Exploring a nanobody's interface with a response regulator receiver domain

The target is a response regulator receiver domain protein from Burkholderiales: MDHTTTSDIAKSGATPLRIFLVEDSAAVRNLMIDTLSEIPGVVFAGFAEGEGDALKKIDAEPFDVLILDIELKEGNGMSLLRTLAEAHKPLNSLKIIFSNNVSNAFRNAGAKYGVRFFFDKSSEFTQLRDLLAALGTGLPDH

The starting nanobody, numbered sequentially along its chain, is: DVQLVESGGGLVQPGGSLRLSCAASESIFRSYALAWYRQGPGEQRELVAVILKSGGTIYADSVKGRFTISRDNAKNMVYLLMSNLRPEDTAVYYCNRGLRPPWGQGTQVTVSS

The predicted pose of the binder on its target:
């Protein structure tokens, strides 16, 4: 049985999964960053506190996953998605809404802007974490 | 290890059903969550469904309630059962571990009246 070497790890996609997070609550944001950074192969590329902040930062570094709260004190997560789409700046990222309000209306609107996953903050953090863990690990368990 | 190999695509009518298969080596099957992705004409590849090693499943919102990902541990197979197919489901479907290369040849699904 061949063992994976450090070089093979790099070639097999050992590059971490990079997350950009849009969340205005410092307490929620810090908890998410601390908890999700414990997942092997997951790092944060950046974060923003609102729509305007996100528009300034979102192109600073490449990322694989956008996690977005719809309900922002400054601006609106759905408005952010619309602005990115209208500026013809398609993100290659997987777009995830993580919000206290995931009504069918928001799901339908988000889907039009390329959002593929919707998780309810009150009940679906574990599903979000499990998804990221599945995407973040490109290597066998030891 | 054997690469991930997709099969089972074809031409179906709207409202039809199709089951895709993904053959994996035992080491990949036991070590990773596995996922189906798809890429439509002129579109970027998108994640469709994930099945965890534990058997837990996670679906993209666009396919929830219509698609079912499953695994057969005895055969080292992952399946995607697609029901109530729509023209927008037309794509090349890929099976992979994580978001990263390498990608297989994929299997074409075409939904057309």
């Amino acid at each position: 049985m061949d063992h994976t070497t450090t070089s093979d790890i790099a070639k097999s996609g050992a590059t971490p999964l990079r997350i950009f997070l849009v969340e205005d609550s410092a307490a929620v944001r810090n908890l998410m960053i601390d908890t999700l950074s414990e997942i092997p192969g997951v790092v944060f590329a950046g974060f923003a506190e609102g729509e305007g902040d996100a528009l300034k930062k979102i192109d600073a570094e490449p990322f694989d996953v956008l996690i977005l709260d719809i309900e922002l004190k400054e601006g609106n997560g759905m408005s952010l998605l619309r602005t990115l789409a209208e500026a013809h700046k398609p993100l290659n990222s997987l777009k995830i809404i993580f919000s206290n309000n995931v009504s069918n209306a928001f799901r339908n609107a988000g889907a039009k802007y390329g959002v593929r996953f919707f998780f309810d903050k009150s009940s679906e953090f574990t599903q979000l974490r499990d998804l990221l863990a599945a995407l973040g690990t490109g290597l066998p368990d030891h | 290890d054997v690469q991930l190999v997709e099969s089972g695509g074809g031409l179906v009518q709207p409202g039809g059903s199709l089951r895709l298969s993904c053959a994996a080596s035992e080491s990949i099957f036991r070590s990773y969550a596995l996922a189906w992705y798809r890429q439509g004409p002129g579109e970027q590849r998108e994640l469709v469904a994930v099945i965890l090693k534990s058997g837990g499943t996670i679906y993209a919102d666009s396919v929830k309630g219509r698609f079912t990902i499953s695994r057969d541990n005895a055969k080292n197979m992952v399946y995607l059962l697609m029901s109530n197919l729509r023209p927008e489901d037309t794509a090349v479907y890929y099976c992979n571990r994580g978001l990263r290369p390498p990608w297989g040849q994929g299997t074409q699904v075409t939904v057309s009246s």

All structures here are computed, so every effect on binding is a prediction rather than a measurement.

What does p.Leu99Trp do in the binder's CDR3 loop, where leucine rests against target Leu135? The modelled interface improves, and this mutant becomes the working design. Trp99 lies against target Leu17, Asp64, Leu94 and Leu135, and its backbone hydrogen-bonds to that of Leu135. Binder Arg100 gains a salt bridge to target Asp64, while binder Tyr32 trades target Gly138 and Leu139 for Thr137. The large ring probably fills a mostly hydrophobic patch that leucine only partly covers.

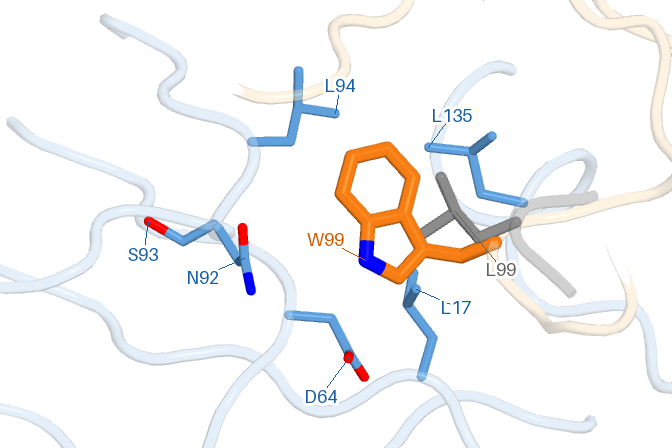
The p.Leu99Trp site, with the old side chain gray, the new one orange, and target residues including Leu17, Asp64, Leu94 and Leu135 blue. Each close-up shows one of several predicted models, with close polar atoms joined by dashes; some don't hold up in repeat predictions, and the text doesn't count them.

Besides forming that salt bridge, binder Arg100 leans on target Thr15 and hydrogen-bonds to the backbone of Thr15 and Pro16. How does p.Arg100Met fare? It ranks far worse, and the complex cannot be modelled with confidence. Methionine is long but has no charge or side-chain hydrogen-bond donor, which likely explains the loss.

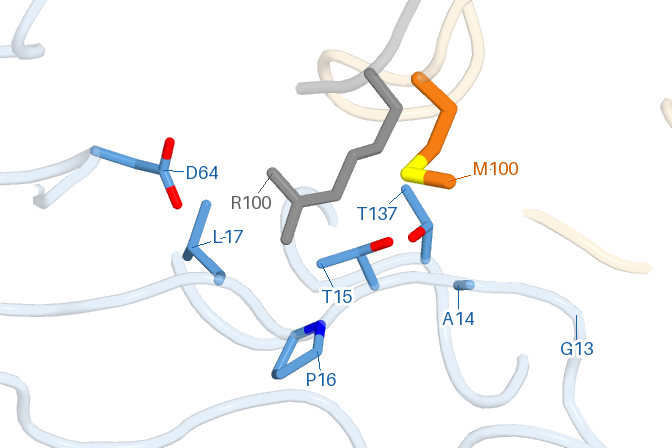
The p.Arg100Met mutant laid onto the working design's pose, near target Thr15, Pro16 and Asp64.

What about p.Arg100Ile, which replaces the same arginine with a branched side chain? This mutant also ranks far lower and has no reliable placement, so Arg100 stays. Both results suggest that nonpolar bulk cannot stand in for arginine's polar contacts.

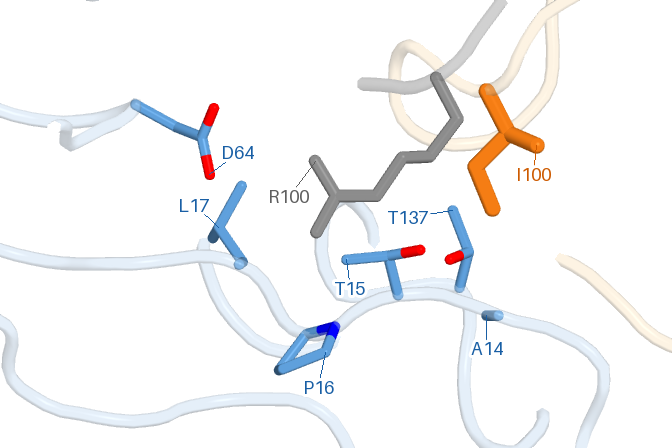
The p.Arg100Ile mutant overlaid on the working design's pose, beside target Thr15, Pro16 and Asp64.

In CDR2, binder Tyr59 only grazes target Phe117. What follows from p.Tyr59Ile? The replacement is computed to be favorable and joins the working design. Ile59 makes the same glancing contact, so the contacts do not explain the gain.

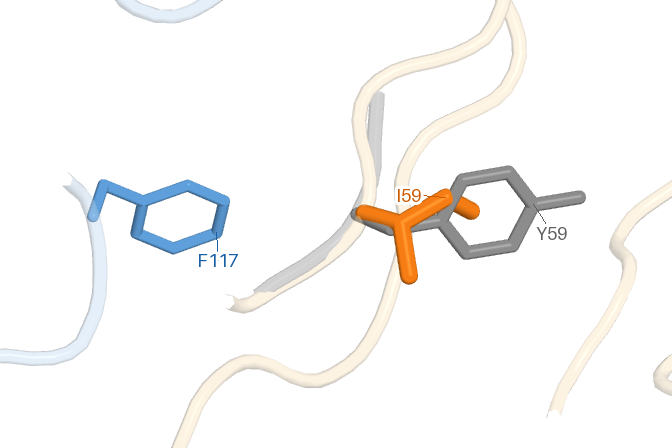
The p.Tyr59Ile replacement beside target Phe117.

Binder Trp99 now hydrogen-bonds to target Asp64 in addition to its earlier contacts. How does another aromatic ring compare, in p.Trp99Tyr? The modelled interface deteriorates, and tryptophan is kept. Tyr99 loses target Leu94 and the hydrogen bond to Asp64 but retains the other contacts, while binder Arg100 picks up a hydrogen bond to the backbone of target Thr15. The smaller ring seems to span this patch less well.

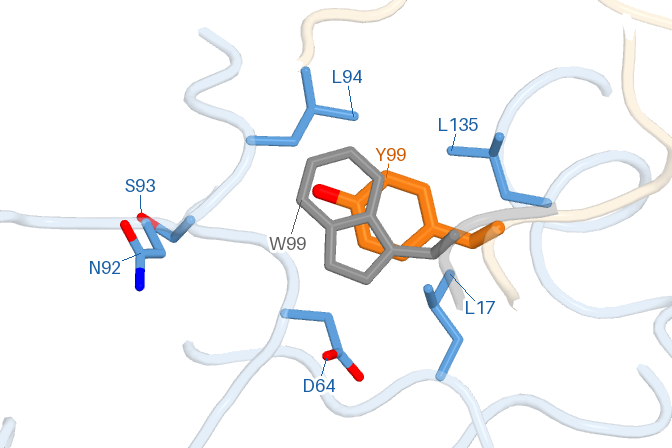
The p.Trp99Tyr replacement among target Leu17, Asp64, Leu94 and Leu135.

What happens with p.Ala33Thr in CDR1, where the binder's alanine sits against target Ala134? The mutant ranks far worse and is set aside. Thr33 still meets Ala134 and finds no new partner. The contacts offer no explanation, though the spot may be too snug for a larger, more polar side chain.

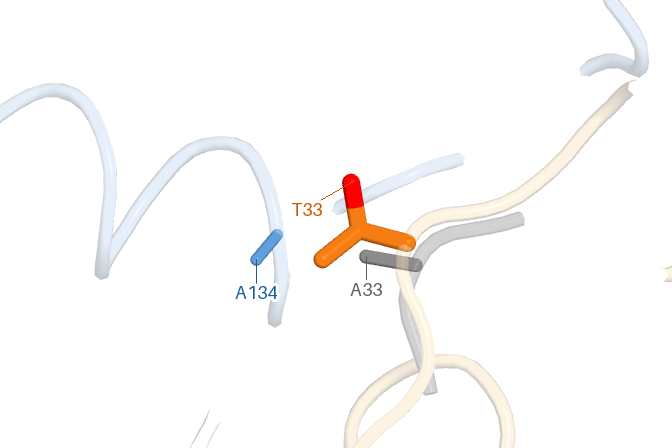
The p.Ala33Thr replacement next to target Ala134.

Binder Gly98, in CDR3, brushes target Ala134 and Leu135. What comes of adding a side chain through p.Gly98Ile? It is computed to be strongly unfavorable, with no dependable binding arrangement, and glycine remains. Isoleucine may crowd the target helix or prevent a loop shape that positions binder Trp99 and Arg100.

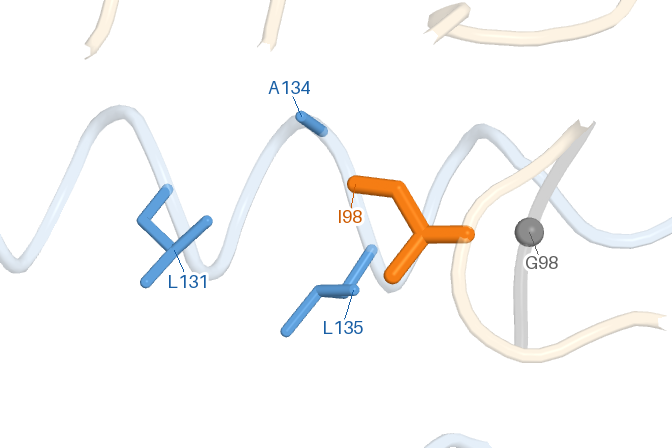
The p.Gly98Ile mutant superimposed on the working design's pose, with target Leu131, Ala134 and Leu135.

In CDR2, binder Ile58 nestles against target Phe117, Phe119, Asp130 and Leu131. Where does p.Ile58Thr rank? It falls far lower than the working design and is dropped. Its position on the target becomes uncertain, plausibly because the smaller, polar threonine is a poor match for this largely hydrophobic surface.

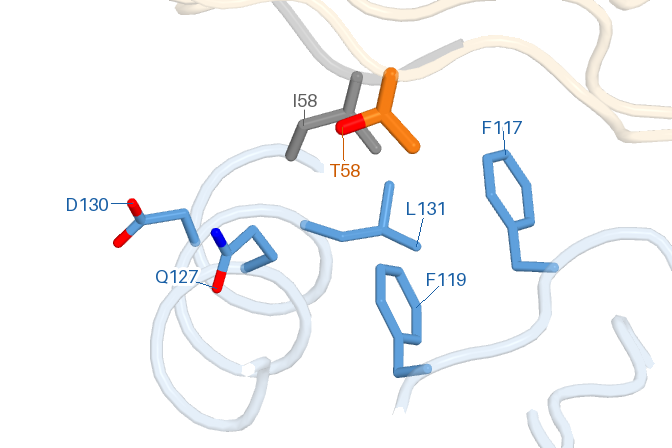
The p.Ile58Thr mutant laid onto the working design's pose, near target Phe117, Phe119, Asp130 and Leu131.

Binder Arg97, in CDR3, has no consistent partner on the target. Does p.Arg97Lys make a difference? The mutant ranks better and becomes the working design. Lys97 keeps the positive charge and only skims target Ala134 and Thr137, contacts too faint to account clearly for the improvement.

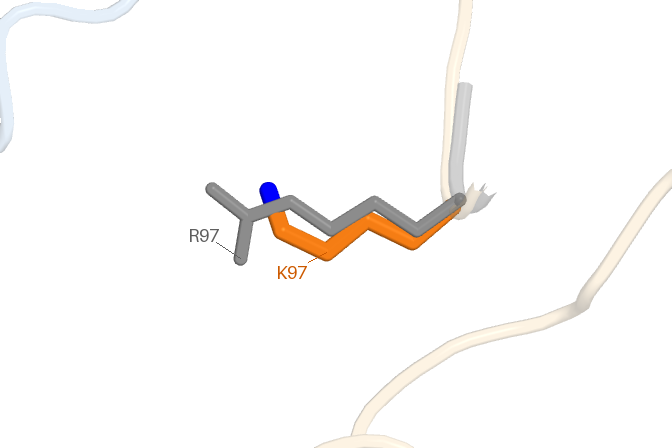
The p.Arg97Lys replacement, with no target residue close enough to be drawn.

What is the effect of p.Leu52Val, at a CDR2 position where the binder's leucine lies against target Asp130? The modelled interface deteriorates sharply, so leucine stays. Val52 holds no lasting contact with the target, suggesting that it is too short to reach.

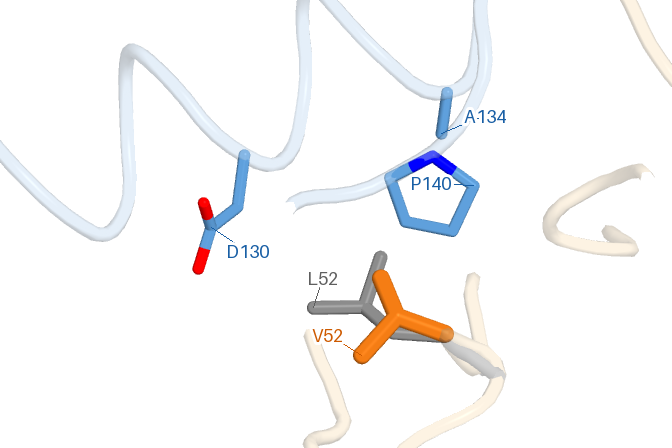
The p.Leu52Val replacement with target Asp130, Ala134 and Pro140.

Binder Ser31, in CDR1, makes no regular contact with the target. Does introducing a charge with p.Ser31Lys matter? The ranking is essentially unchanged, and serine is retained. Lys31 finds no stable partner either, which probably explains the indifference.

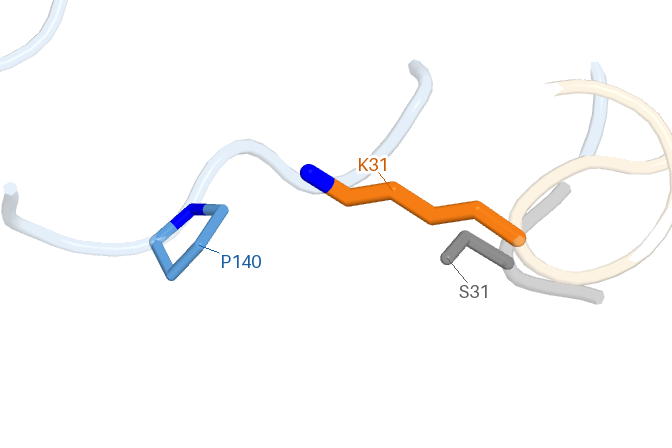
The p.Ser31Lys replacement with target Pro140.

Back at binder Ile58, beside target Phe117, Phe119, Asp130 and Leu131, how does p.Ile58Leu do? It ranks about level with the working design, which keeps isoleucine. Leu58 holds on to target Asp130 and Leu131 and exchanges the phenylalanines for Gln127. Taken with the threonine result, this suggests that hydrophobic bulk matters more here than the exact partners.

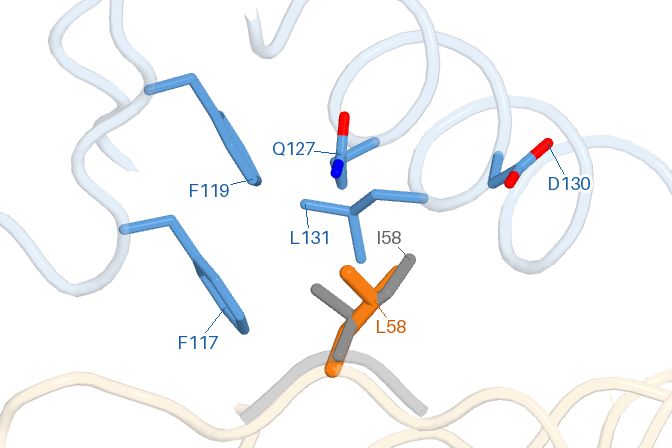
The p.Ile58Leu replacement among target Phe117, Phe119, Gln127, Asp130 and Leu131.

Binder Tyr32, in CDR1, rests on target Thr137. What does p.Tyr32Gln bring? The replacement is computed to be highly unfavorable and is not adopted. Gln32 makes only light contact with target Thr137, Gly138 and Leu139, so the broad ring probably offers this loop a surface that flexible glutamine cannot.

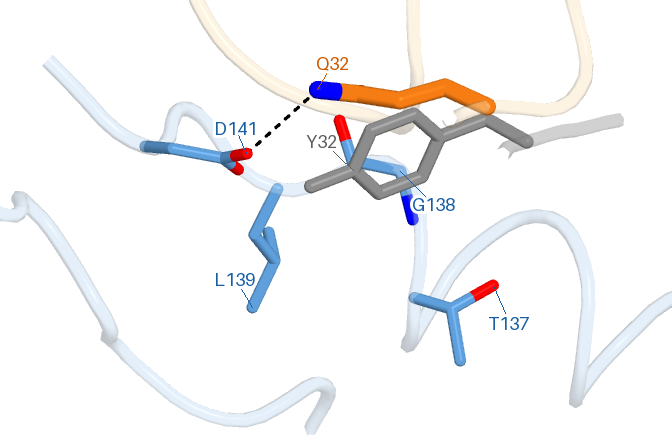
The p.Tyr32Gln replacement near target Thr137, Gly138 and Leu139.

How does a polar side chain serve in p.Leu52Asn, where the binder's leucine meets target Asp130? The mutant ranks worse, and leucine again stays. Asn52 has no persistent target contact, and binder Trp99 loses its backbone hydrogen bond to target Leu135. Binder Lys64 is no longer close to the similarly charged target Arg107, but any relief appears insufficient. As with valine, the lost packing is a likely cause.

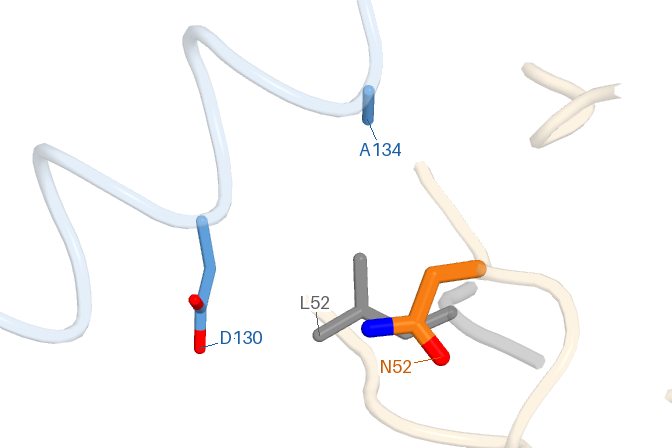
The p.Leu52Asn replacement with target Asp130 and Ala134.

And what of p.Ala33Asp, which puts a negative charge where the binder's alanine touches target Ala134? The modelled interface deteriorates, and alanine is kept. Asp33 preserves that contact, as threonine does, so extra size or polarity may again be the difficulty.

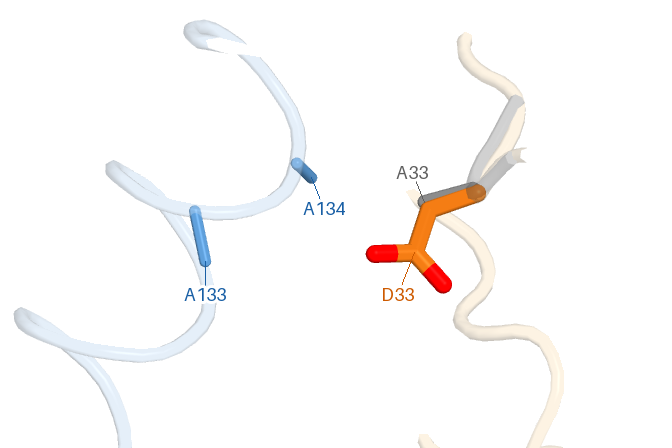
The p.Ala33Asp replacement beside target Ala133 and Ala134.

The best design overall carries p.Tyr59Ile/p.Arg97Lys/p.Leu99Trp, ranks far better than the start and has a confidently predicted interface: DVQLVESGGGLVQPGGSLRLSCAASESIFRSYALAWYRQGPGEQRELVAVILKSGGTIIADSVKGRFTISRDNAKNMVYLLMSNLRPEDTAVYYCNKGWRPPWGQGTQVTVSS

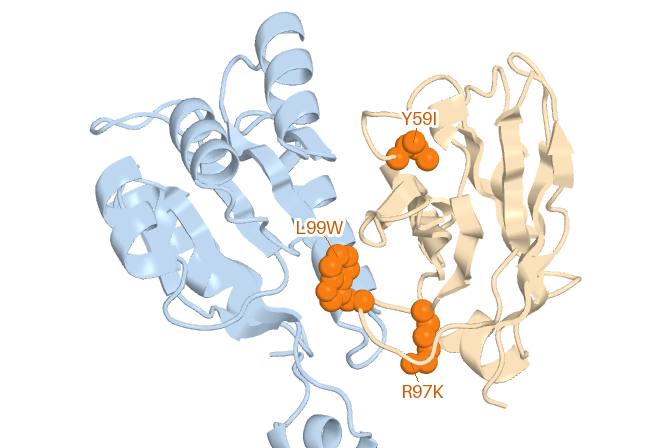
The whole final complex, with the target pale blue, the binder pale orange and the side chains that differ from the start as orange spheres.

For this target, the predictions favor a binder with tryptophan at 99, covering target Leu17, Leu94 and Leu135 and hydrogen-bonding to Asp64, next to arginine at 100, which engages target Asp64 and the backbone of Thr15 and Pro16. Elsewhere in the binder they favor isoleucine or leucine at 58, leucine at 52 and tyrosine at 32, with small residues at 33 and 98 facing the target helix around Ala134. Binder Ile59 and Lys97 are also preferred, for reasons the contacts leave unclear.

The modelled interface extends to framework positions that no mutant tests. Binder Gln44 hydrogen-bonds to target Asn92, binder Glu46 and Asp61 form salt bridges with target Arg116 and Arg107 respectively, and binder Leu47 and Ala60 lie against target Phe117.

The binder replacements that the predictions disfavor are nonpolar side chains at 100, a smaller ring at 99, a small polar residue at 58, valine or asparagine at 52, glutamine in place of the ring at 32, and added bulk at 33 or 98.